A tyrosine lies between two closely spaced cysteines at this site on the target, a thioredoxin-like fold domain-containing protein from Pseudomonadota. Around it run loops bearing acidic and hydrophobic side chains.

Target sequence: MRYRARYAALLCLALSGAEPALSGQLHLATDLNQTGALSETRGIPIVLFFSTADCEYCEAVRTEFLNHITTDTDKTERALLREIRLDSVDQLVGFDRQQTTHAGFADRRGIELVPTIQFTDGRGTELEDQIVGLGTLGFYGAYLDRGIDRALDKLRNQIKD

Starting minibinder, 63 residues: GEELVYATQKATKFYFVFQSLENLDRFEVIVFDYVTGEVERFIIVTPARFERYKAFVDALPLN

The two are predicted to dock like this:
């Protein structure tokens, strides 16, 4: 019976460990140079999600679309998700190691409206058109999926070249 | 609380901007196209960004 108990314990630990980490969803950005290095190593794009406090449209994007990106254990991780808050002076290391804040970073990227999504490579260069605001037609999820897919294809083509 | 601080019409679209009374740096924007029925929603943070957006909308064609 030790053999069966070992397998049961391993299954419980694996399920517990996998779900909390993947369900952690968006991370507030702290170091985009490090995130950029991960992007380059893994060959996946970065999704920058620009938001502010007290933004119901931002909350809708977060809960309805961004929380669902990396929930399947059979899927390869498709993007690194990082949140930038326009109203925050919290410290942030930029893609080129520049010390800045969330507000300063958003301003330098020309972000004026939230919610906004940018699709970037590991150096912060945009790979696809931004998604700005929240429209009435409910196509947001499709735009997000297509943006990630096209960004992935561009990164694959850069590697092949 | 919110206060309407800008409203205009350009072509088929109505533009409304509301400033939060609890946070004077927060502006909620609603754009309504009365022909297509489309609504766009977003937040602007800071008066400077709002003034740039307002200038952009003011410059749009009337028709």

The structures here are computed rather than measured, so read every effect on binding as a prediction. Each mutant edits the binder and is compared with the current lead, initially the starting design.

## Mutant 1: E28V/F42L

Q: On the binder's third strand, E28 hydrogen-bonds to target Y57, near the like-charged E56. On its fourth, F42 rests against target L113 and G133. Is E28V/F42L predicted to bind worse than the current lead?

A: Yes, far worse. No reliable bound arrangement emerges. Valine cannot keep the hydrogen bond, which may matter, but the edits' effects cannot be separated.

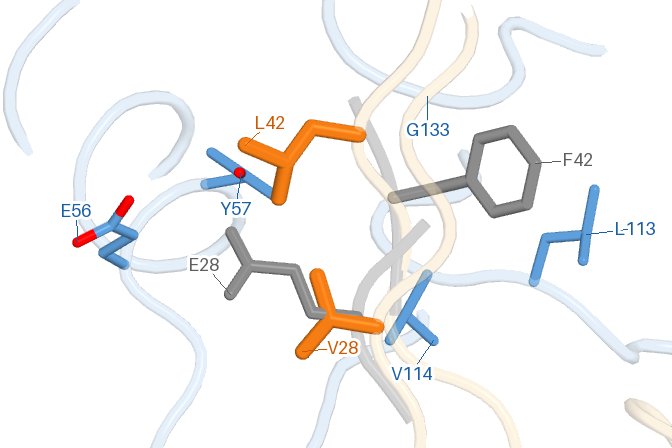
E28V/F42L overlaid on the earlier pose, with old side chains gray, new ones orange and target E56, Y57, L113 and G133 blue. Only one of the repeated predictions is pictured each time, with dashes for its possible hydrogen bonds; the discussion ignores those that don't recur across predictions.

## Mutant 2: R26Y/V45T

Q: Binder R26, on the third strand, forms a salt bridge with target D54, while loop residue V45 touches target T52. What is the predicted effect of R26Y/V45T on binding?

A: Neutral, so the current lead stays. Tyrosine loses the salt bridge but keeps arginine's hydrogen bond to the D54 backbone, and threonine still meets T52. The charge pair may be dispensable.

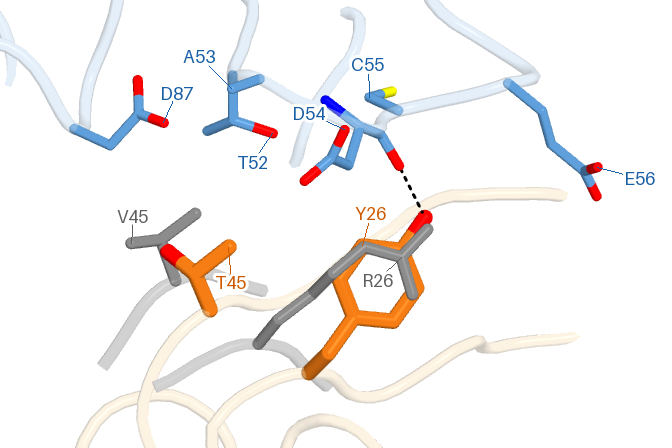
R26Y/V45T beside target T52 and D54.

## Mutant 3: I30V/V45N

Q: Binder I30, on the third strand, only grazes target Y57, and V45 leans on target T52. Is complex formation predicted to be favored or disfavored by I30V/V45N?

A: Favored, and both edits carry forward. V30 makes no lasting target contact, while N45 hydrogen-bonds to T52. In the binder's helix, R49 now reaches target L86 and R52 pairs with target D107. The new hydrogen bond plausibly helps, though this mutant isolates neither edit.

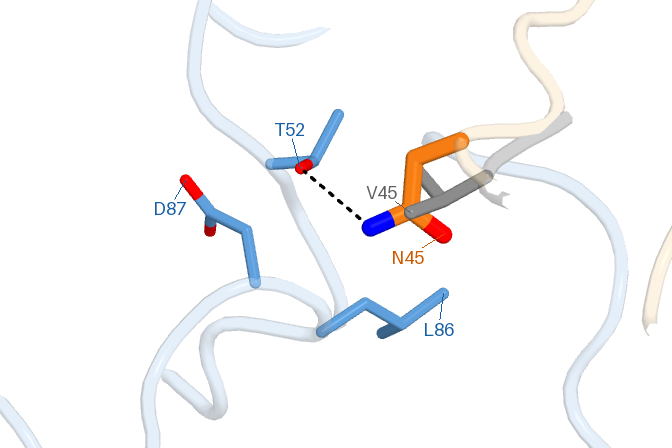
V45N with target T52, L86 and D87.

## Mutant 4: R52Y

Q: Binder R52 forms salt bridges from the helix to target D107 and E112. Does R52Y strengthen predicted binding?

A: No, modeled binding gets much weaker, and the binder's placement becomes uncertain. A neutral ring probably cannot replace a positive charge between these acids.

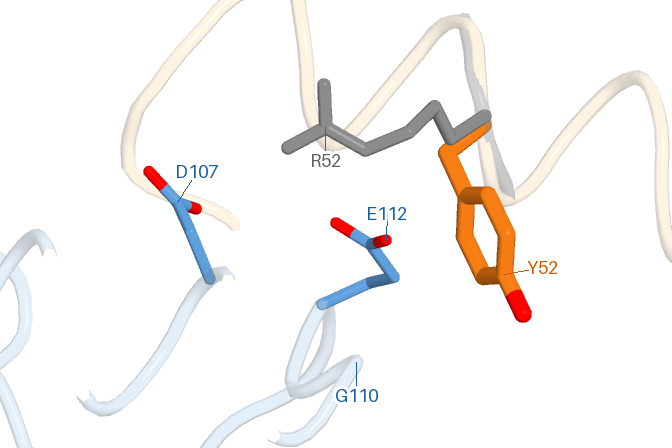
R52Y overlaid on the earlier pose, near target D107 and E112.

## Mutant 5: I43N/N45L

Q: On the binder's fourth strand, I43 nestles against target C55, Y57 and V114, bonding backbone to backbone with V114. Binder N45 hydrogen-bonds to target T52. Is I43N/N45L expected to enhance or reduce affinity?

A: It is expected to reduce it sharply. No dependable complex is modeled. Putting an amide in a hydrophobic patch could be responsible, as could removing the polar partner of T52.

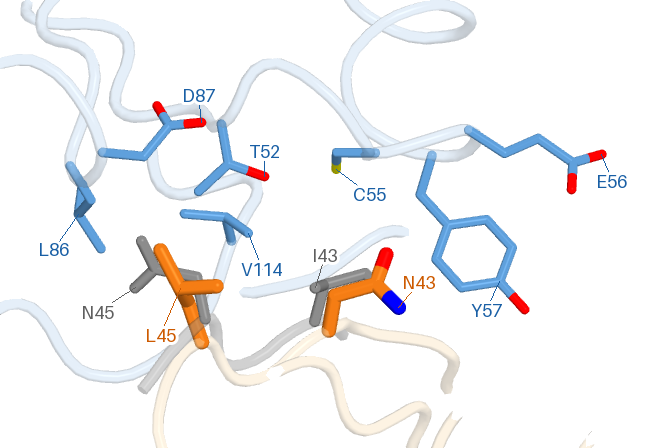
I43N/N45L among target T52, C55, Y57 and V114.

## Mutant 6: R49Y

Q: From the binder's helix, R49 pairs with target D107, hydrogen-bonds to the backbone of L86 and A103, and lies against L86 and E112. Is R49Y predicted to bind worse than the current lead?

A: Yes, much worse, with no trustworthy docking. Tyrosine lacks arginine's charge and spread of hydrogen-bond donors, and its rigid ring may fit poorly.

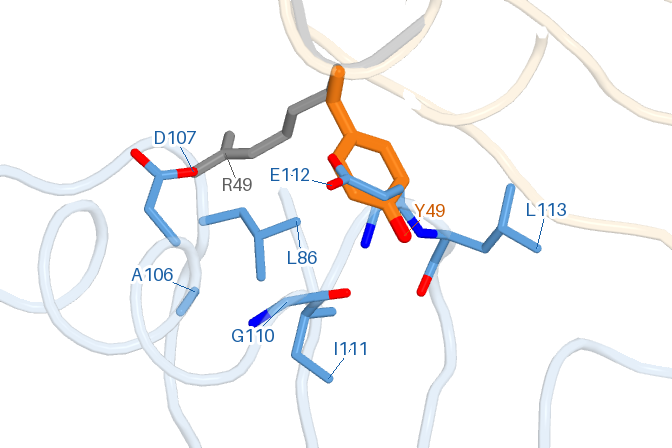
R49Y overlaid on the earlier pose, near target L86, D107 and E112.

## Mutant 7: I44F

Q: Binder I44, on the fourth strand, sits against target L113. What is the computed effect of I44F on binding?

A: Negative, and strongly so. The model cannot place the binder reliably. Both side chains are hydrophobic, so the ring's size or shape is the likely problem.

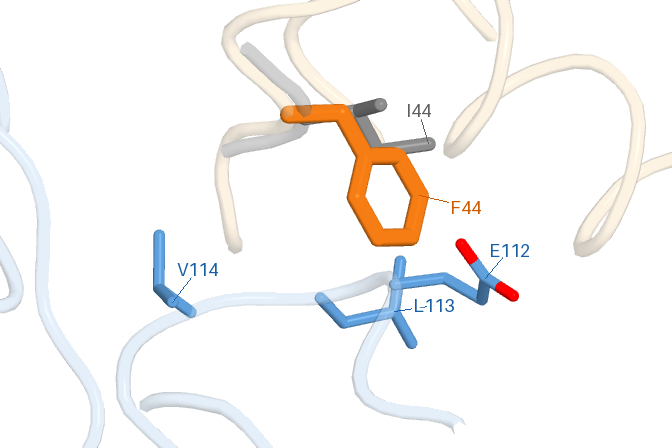
I44F overlaid on the earlier pose, beside target E112, L113 and V114.

## Mutant 8: N45T

Q: The binder's loop residue N45 touches and hydrogen-bonds to target T52. Does the prediction favor or disfavor complex formation with N45T?

A: It disfavors it. Threonine touches T52 without the hydrogen bond. Binder F42 and R49 also lose their packing against target V132 and L86, respectively, and R52 loses its bridge to D107. Asparagine's longer polar reach may help seat the neighboring helix.

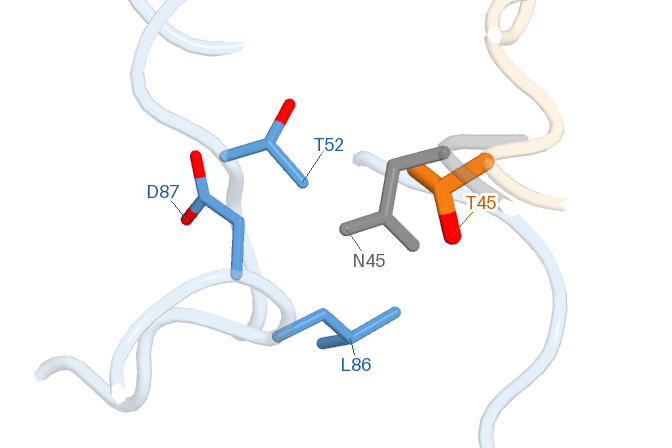
N45T near target T52, L86 and D87.

## Mutant 9: R41V/R49M

Q: Binder R41, on the fourth strand, lies against target Y57 and pairs its backbone with L134. Binder R49 engages target L86, A103, D107 and E112. Is R41V/R49M predicted to strengthen binding?

A: No, computed binding is far weaker, leaving no clear bound geometry. Methionine cannot reproduce arginine's salt bridge, and valine may fall short of Y57. Either could explain the loss.

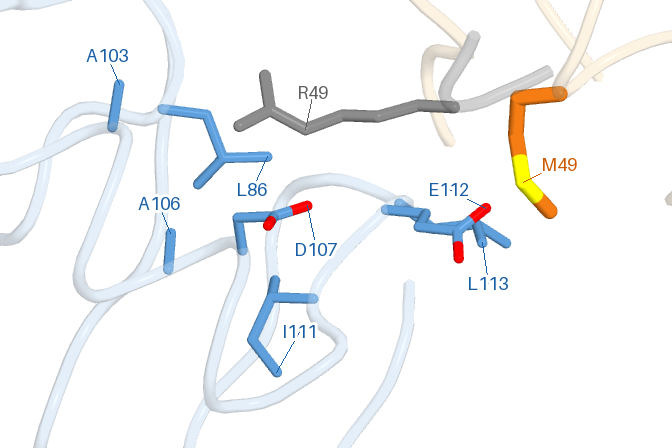
R49M with target L86, A103, D107 and E112.

## Mutant 10: E40V

Q: Binder E40, on the fourth strand, merely brushes target V132, L134 and G135. Should we expect E40V to enhance or reduce affinity?

A: Expect it to enhance affinity, and this mutant becomes the current lead. V40 settles against target G133. A small hydrophobic group probably suits this uncharged loop better than a carboxylate does.

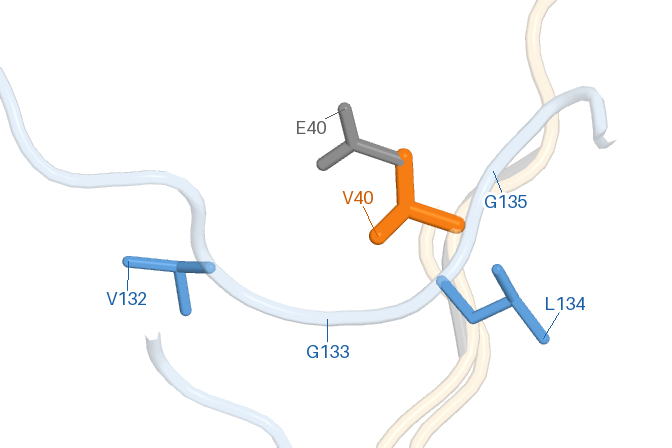
E40V alongside target V132, G133, L134 and G135.

## Mutant 11: E28H/N45T

Q: In the current lead, E28 hydrogen-bonds to target Y57, while N45 now simply rests on target T52. Is E28H/N45T a worse binder in the prediction?

A: Yes, by a wide margin. H28 keeps the bond to Y57, but the binder shifts. T45 moves to target E112 and L113, and binder F42 replaces R41 as the backbone partner of target L134. This slipped strand pairing may be costly, though neither edit alone can be blamed.

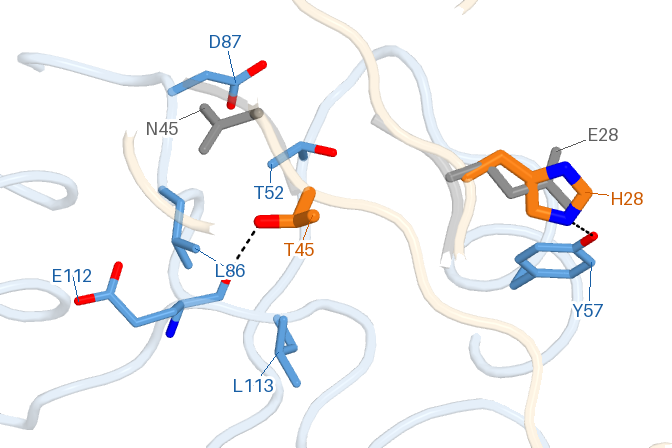
E28H/N45T with target T52, Y57, E112 and L113.

## Mutant 12: F56K

Q: F56, in the binder's helix, has no consistent contact with the target. How does F56K affect predicted binding?

A: Positively. The gain is large, and the edit is kept. K56 hydrogen-bonds to the backbone of target G110 and lies along E112, forming a salt bridge. A side chain with a polar tip may suit this acidic edge better than a purely hydrophobic ring.

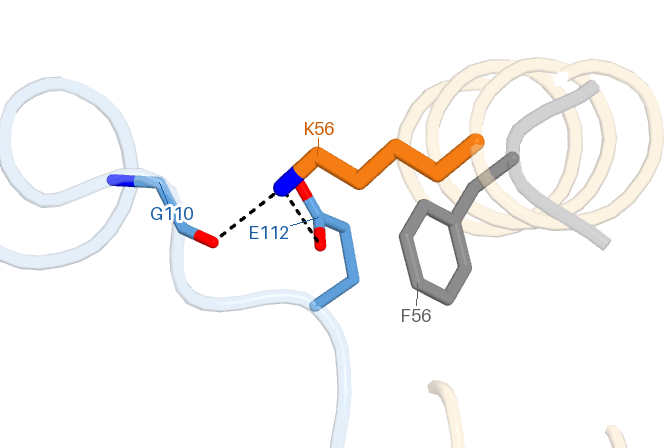
F56K beside target G110 and E112.

## Mutant 13: F42G

Q: Binder F42, on the fourth strand, covers target L113, V132 and G133. Is modeled complex formation favored or disfavored by F42G?

A: Favored, making this the current lead. Glycine only skims the target, but binder V29 now reaches target L113 and N45 regains its hydrogen bond to T52. Binder V40 and I43 give up packing against target L134 and V114, respectively. Removing the ring may let the surfaces settle together more comfortably.

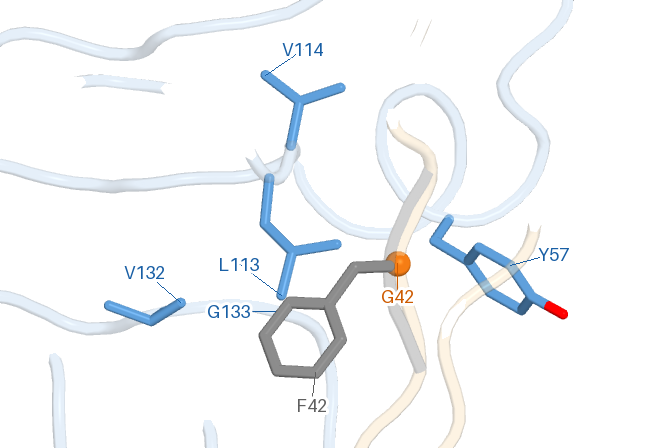
F42G near target Y57, L113, V114 and G133.

## Mutant 14: K56R

Q: The binder's helical K56 bonds to the backbone of target G110 and pairs with E112. Does K56R strengthen computed binding?

A: No, it stays about the same, and lysine remains. Arginine keeps both polar interactions while packing less against E112, so it appears to be an adequate substitute.

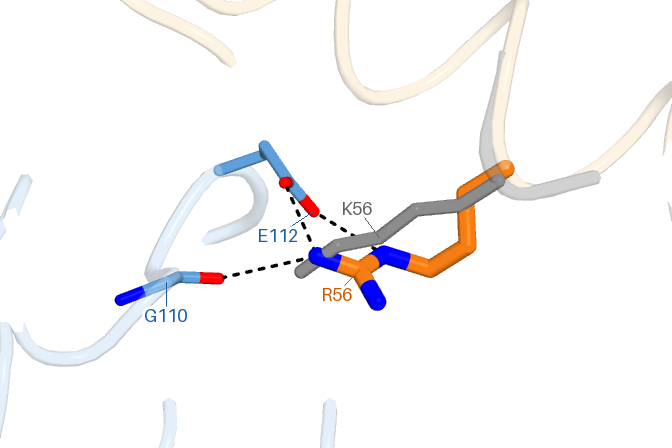
K56R with target G110 and E112.

## Mutant 15: R49E

Q: Binder R49 still links the helix to target D107 and the backbone of L86 and A103. Is R49E expected to be affinity-enhancing or affinity-reducing?

A: It is expected to be reducing. E49 retains only the packing against target E112. Glutamate can neither pair with D107 nor donate hydrogen bonds to backbone carbonyls, which probably accounts for the decline.

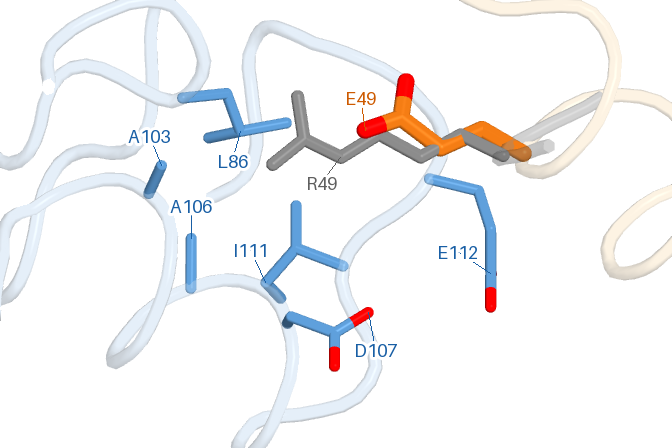
R49E among target L86, A103, D107 and E112.

## Mutant 16: R26K/V40I

Q: On the binder's strands, R26 now bridges to target D54 and E56, and V40 meets target G133. Is R26K/V40I predicted to bind worse than the current lead?

A: No, they are comparable, and neither edit is kept. K26 holds D54 but loses the E56 bridge, while I40 still meets G133. These conservative swaps seem to preserve enough of the chemistry.

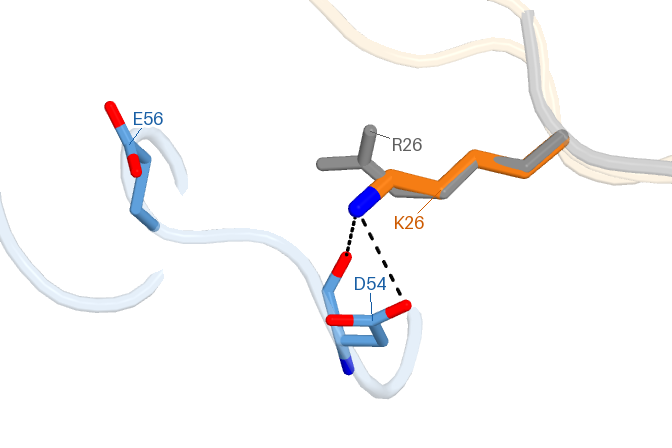
R26K beside target D54 and E56.

## Mutant 17: V40I

Q: Binder V40 rests on target G133 from the fourth strand. What is the predicted effect of V40I alone on binding?

A: Neutral, so valine stays. Isoleucine reaches target L134 as well as G133, suggesting that a small hydrophobic side chain already does what is needed.

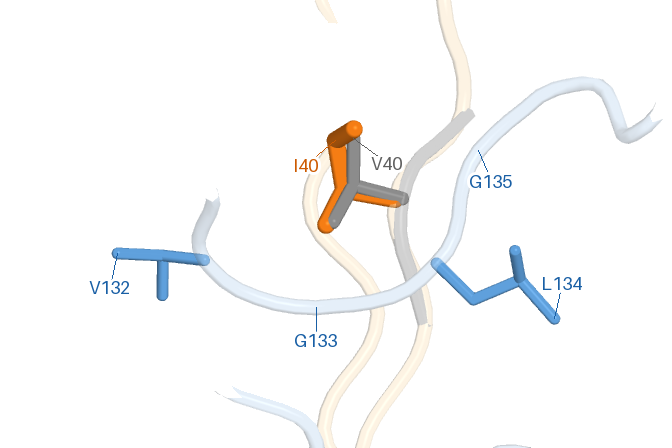
V40I next to target G133 and L134.

## Mutant 18: K56Y

Q: Binder K56 ties the helix to target G110 and E112. Is complex formation predicted to be favored or disfavored by K56Y?

A: Neither, and lysine is retained. Y56 makes no persistent target contact, so the contacts do not explain the tie. The salt bridge therefore seems inessential, and lysine's advantage over phenylalanine may owe something to polarity, which tyrosine's hydroxyl also supplies.

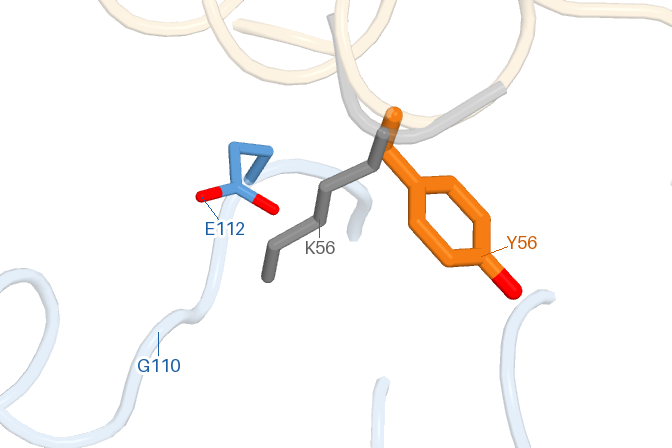
K56Y near target G110 and E112.

## The resulting design

The best design is mutant 13, which carries I30V/E40V/F42G/V45N/F56K and is predicted to bind far better than the start.

Its sequence: GEELVYATQKATKFYFVFQSLENLDRFEVVVFDYVTGEVVRGIINTPARFERYKAKVDALPLN

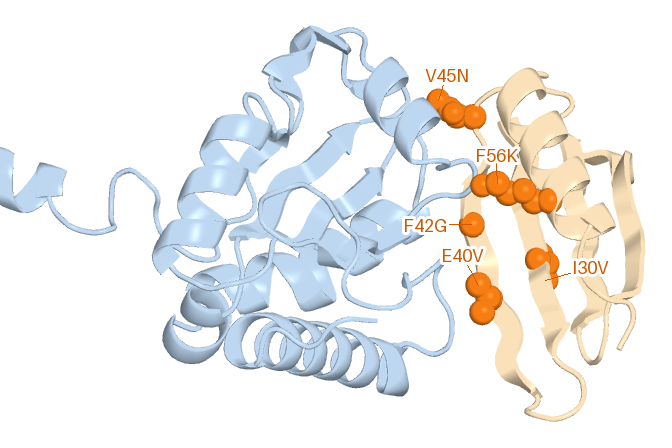
The whole final complex, with the target pale blue, the binder pale orange and side chains that differ from the start as orange spheres.

## What this target wants

The predictions favor a binder strand that pairs its backbone with target L134 and V114 through positions 41 and 43. Along it, they favor valine or isoleucine at 40, glycine over phenylalanine at 42, and isoleucine at 43 and 44. On the neighboring strand, E28 hydrogen-bonds to target Y57, although it is never edited alone, and position 26 appears tolerant among side chains that bond to the backbone of target D54.

In the binder's loop, asparagine is preferred to threonine at 45, facing target T52. In its helix, the predictions favor arginines at 49 and 52 against target D107 and E112, while lysine, arginine and tyrosine serve comparably at 56.

They argue against glutamate at binder positions 40 or 49, tyrosine at 49 or 52, and phenylalanine at 44 or 56.